# Side-chain substitutions in a minibinder against a hydrogenase maturation protease

The binder covers a largely helical surface of a hydrogenase maturation protease, where exposed hydrophobic side chains lie between charged residues and short loops. All structures and effects on binding described here are computed, and none has been measured.

Target sequence: MWEIDQADLPEFCRKPTLVLGCGNILFGDDGFGCAVVDYLEAHYRIPEAVCLLDVGTGVRKLLFTLCLSSVRPERLLILDAIDAGRSPGEIFEIDPGDIPAVKLDDFSLHQLPTSNLLRELQESCGVEVRVLACQTGPLPEEISQGLSKVVSAAVPRAAEWLIREYFPRAPMRSARNGCARPDELVGGMV

Starting sequence of the 64-residue binder: MKIDLSDKEIRIVYDALLEFFDAVEDIEDDSEESQRLREVALELFRAFREYLRKRKGYERIIFQ

Folding the sequences together gives this model.
Amino acid sequence: MWEIDQADLPEFCRKPTLVLGCGNILFGDDGFGCAVVDYLEAHYRIPEAVCLLDVGTGVRKLLFTLCLSSVRPERLLILDAIDAGRSPGEIFEIDPGDIPAVKLDDFSLHQLPTSNLLRELQESCGVEVRVLACQTGPLPEEISQGLSKVVSAAVPRAAEWLIREYFPRAPMRSARNGCARPDELVGGMV
Amino acid sequence: MKIDLSDKEIRIVYDALLEFFDAVEDIEDDSEESQRLREVALELFRAFREYLRKRKGYERIIFQ
């Protein structure tokens, strides 16, 4: 069976791990997700198996298209800002399976198709989906770029969490000496 | 399904369905009617995906 040449498709659908920074950088702490992407790119080498993408406010179209496509990543991590009544700057994980079919208050992924699309990706498309969120402080009513001090301090912590949880560890399976059989740290299952 | 859409027609349907999702998003209430519209949007989406699954190479069209 002949497969379509995937090299013509965007990297975000072809790489096994996709990390999306979401939110609107023009509105204070809502820029958190995008800021984490910028921080990672500025301070770390991004593994070949990871596509790191600042989607801003355009995440719904990307998720919509991924749900239609047969070519998809194995894992999706979404970085976003949310007002969930926690202490500003607090980093926490939201399981997509726990997100109700209707939007959550002040969740920047609160738009109905986005919540349903995350659930659809996980339940029908076989994509492992996780959401790492940062609790916002008050958001400006007008355009005002820049993270609050506490959310800005959370950016490096979120990046380190993401690296620890989602980036492959140092290359293993060293062919040198051939004796070390490390545990598998990167699953390339299709 | 007996409809055989061209590449251009697939793109038009994709755009139309995405716009429908956008319109449903703009409804901010949690009424039964709004919940039903969100369900319809998902049902139409799944039907379109079933159609596309039978068409090789459609990814190039939707990822334009």

Target residues F64, T65, C67 and L68 form the middle of this surface, flanked by R60, K61 and E120 and by a loop containing S69 and S70. Three binder helices contact the site. Each design makes one substitution in the parent sequence, meaning the best-ranked sequence up to that point, and is compared with it.

## The binder's C-terminal end and first helix

Substituting F to M at position 63 is predicted to be neutral, so the parent sequence stays. In the third helix, F63 lies against target P10, F12, C13, T65 and S69. Methionine retains P10, C13 and T65, which suggests that a flexible hydrophobic chain covers enough of this patch to replace the ring.

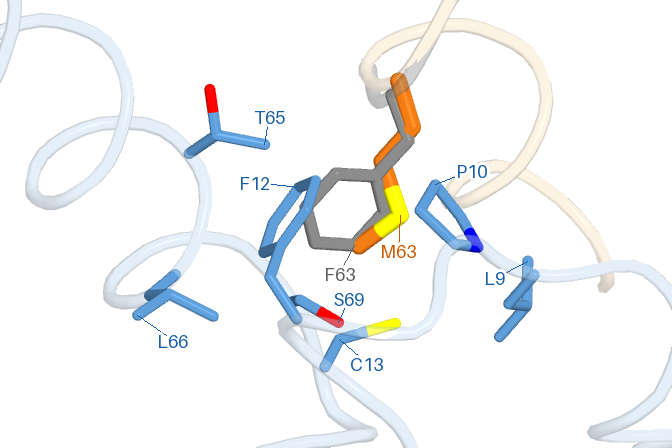
F to M at position 63 near target P10, F12, C13, T65 and S69, with the old side chain in gray, the new one in orange and target residues in blue. The close-ups each come from a single predicted structure, whose polar contacts are dashed; the description keeps to bonds found in a majority of the models.

The design with L to Y at position 18 ranks better and becomes the parent sequence. Leucine in this first-helix position contacts target K61 and F64, and tyrosine extends the contact to R60. The larger ring probably suits the long aliphatic stems of the two basic residues. Further along the helix, binder D22 and E25 gain hydrogen bonds to target R60 and N116, respectively.

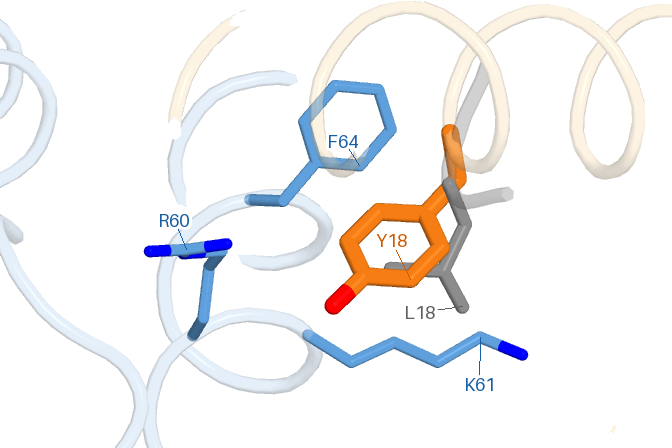
L to Y at position 18, beside target R60, K61 and F64.

## Contacts with the target's serine loop

With Y to L at position 58, the binder is predicted to bind more weakly. Y58, in the third helix, rests on target L68 and S69 and hydrogen bonds to the backbone of L68 and S70. Leucine is shorter, has no hydroxyl and only grazes L68.

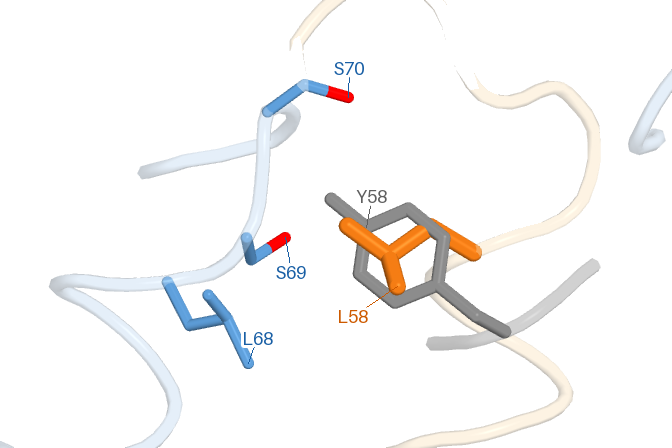
Y to L at position 58, beside target L68, S69 and S70.

Y to S at position 58 also underperforms in silico, and tyrosine is retained. Serine has a hydroxyl but makes no lasting contact with the target. The position therefore appears to need a polar group on a side chain long enough to reach the loop.

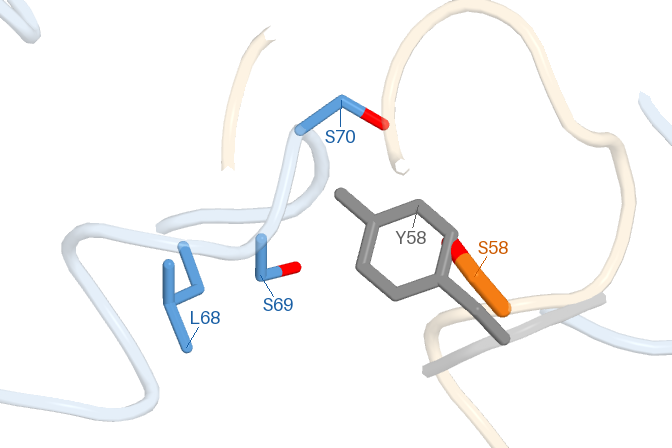
Y to S at position 58, with target L68, S69 and S70.

## The surface around target F64

Substituting Y to S at position 18 gives a large predicted loss. Serine still touches target F64 but gives up tyrosine's contacts with R60 and K61. A new salt bridge between binder D15 and target K61 does not compensate, consistent with a need for bulk at position 18.

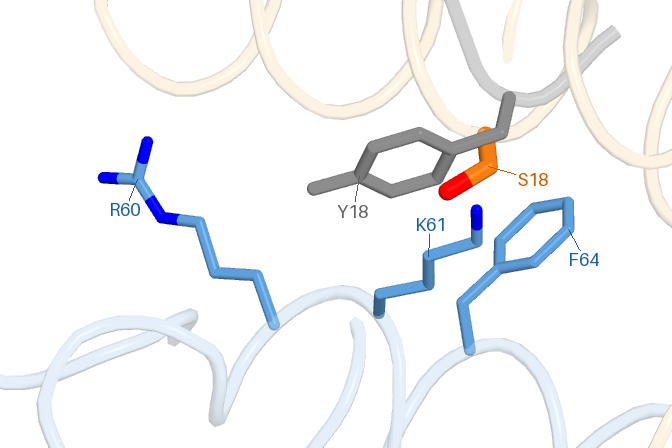
Y to S at position 18, near target R60, K61 and F64.

F to M at position 45 is predicted to be beneficial and is carried forward alongside Y18. From the second helix, both side chains contact target F64, C67, L68 and E120, so the partners alone do not explain the gain. Flexible methionine may fit among them more easily than a rigid ring. Elsewhere, binder F21, E25 and R46 gain packing with target R60, T114 and E120, respectively, while binder L17 draws away from F64.

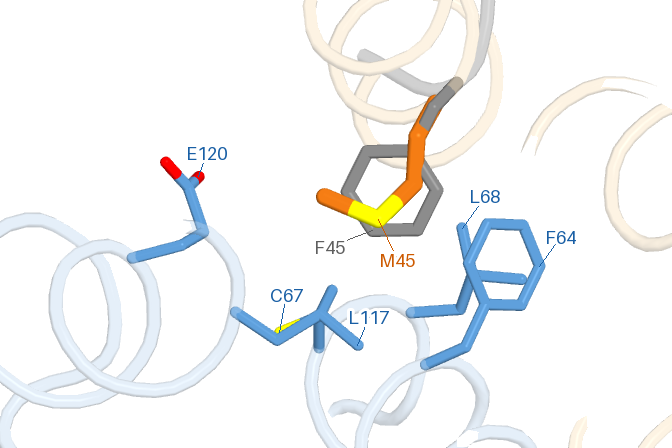
F to M at position 45, among target F64, C67, L68, L117 and E120.

## A binder loop and the target's basic edge

The design with D to E at position 30 ranks about level with the parent sequence and is not adopted. Neither residue holds a contact with the target from this loop. The substitution preserves the charge and adds only a methylene group, so little change is expected.

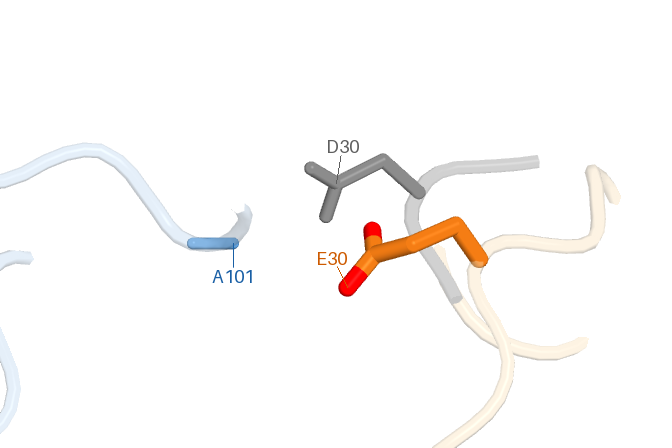
D to E at position 30, with target A101.

Y to E at position 18 is predicted to be deleterious. Glutamate contacts target K61 and F64 but loses R60, as well as the hydrogen bond that tyrosine makes to the K61 backbone in the current parent sequence. It forms no salt bridge with either basic residue. Covering these side chains seems to matter more here than complementing their charge.

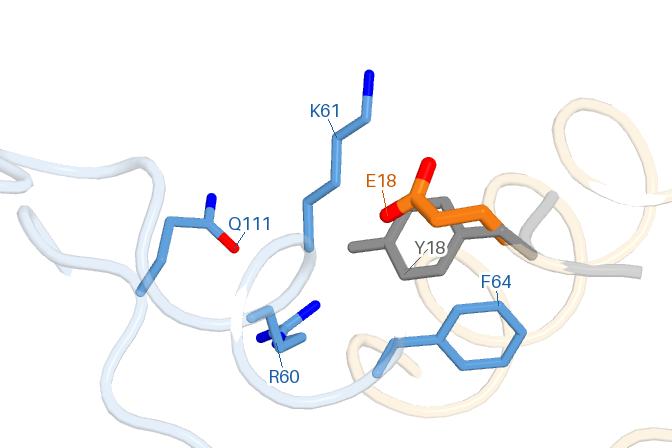
Y to E at position 18, near target R60, K61, F64 and Q111.

## Packing along the target's central helix

The design carrying I to T at position 62 ranks worse. In the third helix, isoleucine sits against target T65, L68 and S69. With the smaller, more polar threonine, the binder shifts on the target and position 62 meets L9 instead, while binder E59 loses its hydrogen bond to target S70. The hydrophobic bulk of isoleucine may help hold this helix in place.

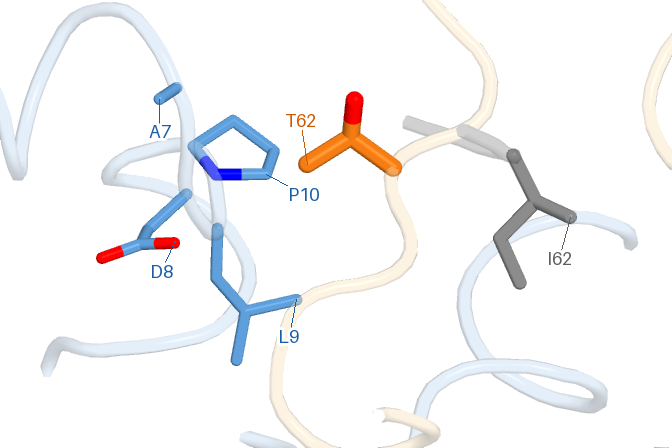
I to T at position 62, with the old binder overlaid on the new pose beside target A7, D8, L9 and P10.

A large predicted loss follows from M to W at position 45. Tryptophan keeps all of methionine's partners and also reaches target L117, but binder Y18 loses its hydrogen bond to the target K61 backbone and binder R46 no longer packs against target E120. The ranking of methionine over both aromatic residues suggests a confined space, where a bulky ring disturbs neighboring contacts.

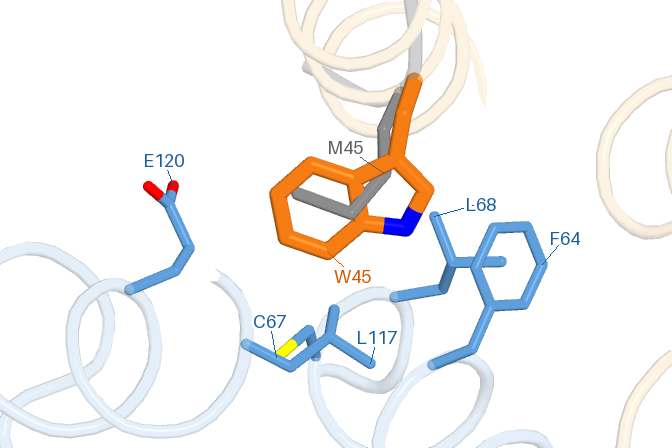
M to W at position 45, among target F64, C67, L68, L117 and E120.

With L to P at position 17, the binder is predicted to bind much more weakly. Both residues only brush target F64, so direct contact offers little explanation. Proline lacks a backbone amide hydrogen and probably distorts the first helix. Consistent with a wider disturbance, binder Y14 loses its packing with target T65, and binder M45 with target L68.

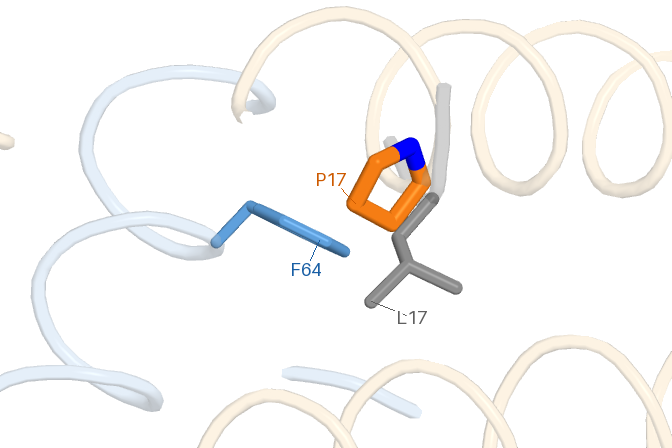
L to P at position 17, near target F64.

## The third helix and the target's loops

Y to L at position 58, now in the parent sequence containing M45, again underperforms in silico. The hydrogen bonds to the backbone of target L68 and S70 disappear, leaving only a marginal contact with L68. The predicted preference for tyrosine thus holds with either phenylalanine or methionine at position 45.

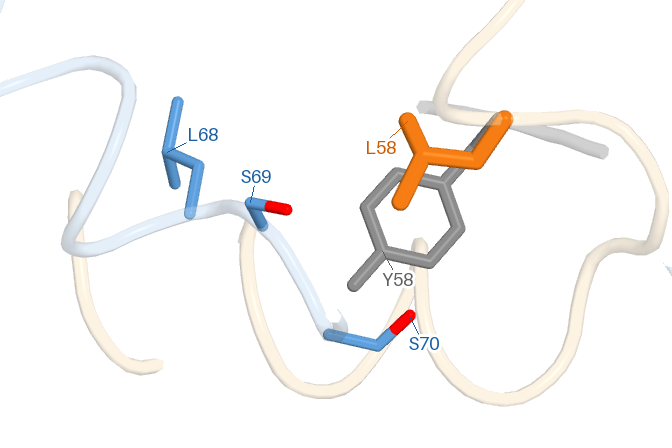
Y to L at position 58, shown with target L68, S69 and S70.

Substituting R to A at position 60 of the binder leaves the ranking essentially unchanged. The arginine only skims target D5, D8 and L9, without a salt bridge to either aspartate, while alanine contacts target I4. The long basic side chain apparently contributes little.

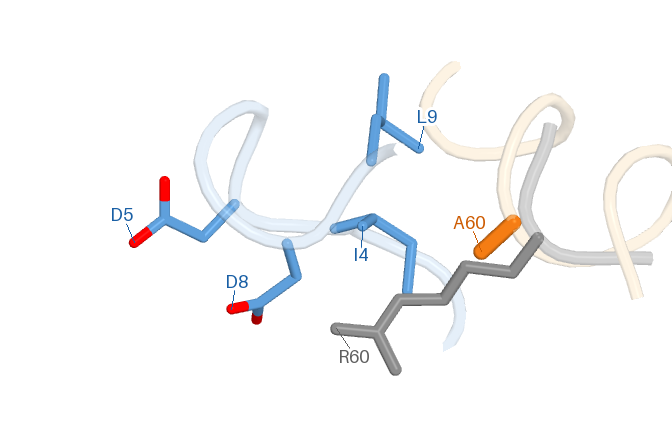
R to A at binder position 60, near target I4, D5, D8 and L9.

R to Y at position 60 is likewise predicted to be neutral, and arginine stays. Tyrosine lies against target I4, D8 and L9 and hydrogen bonds to the D5 backbone. These added contacts bring no evident gain, perhaps because the target's N-terminal segment is peripheral and mobile.

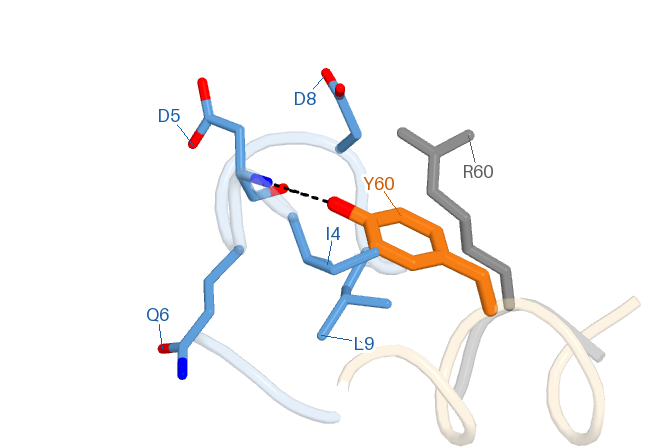
R to Y at binder position 60, near target I4, D5, Q6, D8 and L9.

## The first helix near target N116

The design with F to Y at position 21 ranks about the same as the parent sequence, which is kept. Either ring contacts target R60, F64 and L117, and tyrosine adds packing and a hydrogen bond with N116. That bond may do no more than repay the cost of removing water from the hydroxyl.

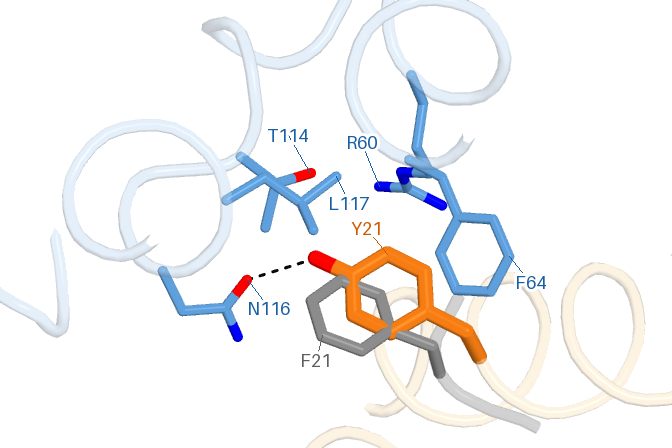
F to Y at position 21, among target R60, F64, T114, N116 and L117.

## Overall design and interface requirements

The best design combines L to Y at position 18 with F to M at position 45. It ranks far better than the starting sequence, and its interface is predicted with confidence.

Final sequence: MKIDLSDKEIRIVYDALYEFFDAVEDIEDDSEESQRLREVALELMRAFREYLRKRKGYERIIFQ

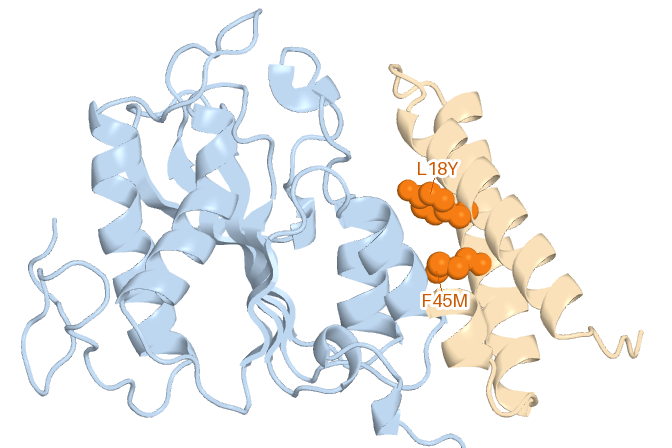
The final complex, with the target in pale blue, the binder in pale orange and the side chains that differ from the start as orange spheres.

The predictions favor hydrophobic coverage of target F64 and L68, with polar contacts around the edge. Among the residues tested, they favor tyrosine at binder position 18 to span target R60, K61 and F64, and flexible methionine at position 45. Tyrosine at 58 reaches the backbone of the target's serine loop, and isoleucine at 62 appears to steady the pose. Binder Y14, F48 and L52 also cover target L68, while D22 and D26 pair with target R60, and R46 and R49 with target E120, although none of these binder positions is varied.

Position 21 accepts phenylalanine or tyrosine, position 63 accepts phenylalanine or methionine, and positions 30 and 60 tolerate the substitutions tried. The predictions disfavor small or acidic residues at 18, tryptophan at 45, shorter side chains at 58, threonine at 62 and proline within the first helix at 17.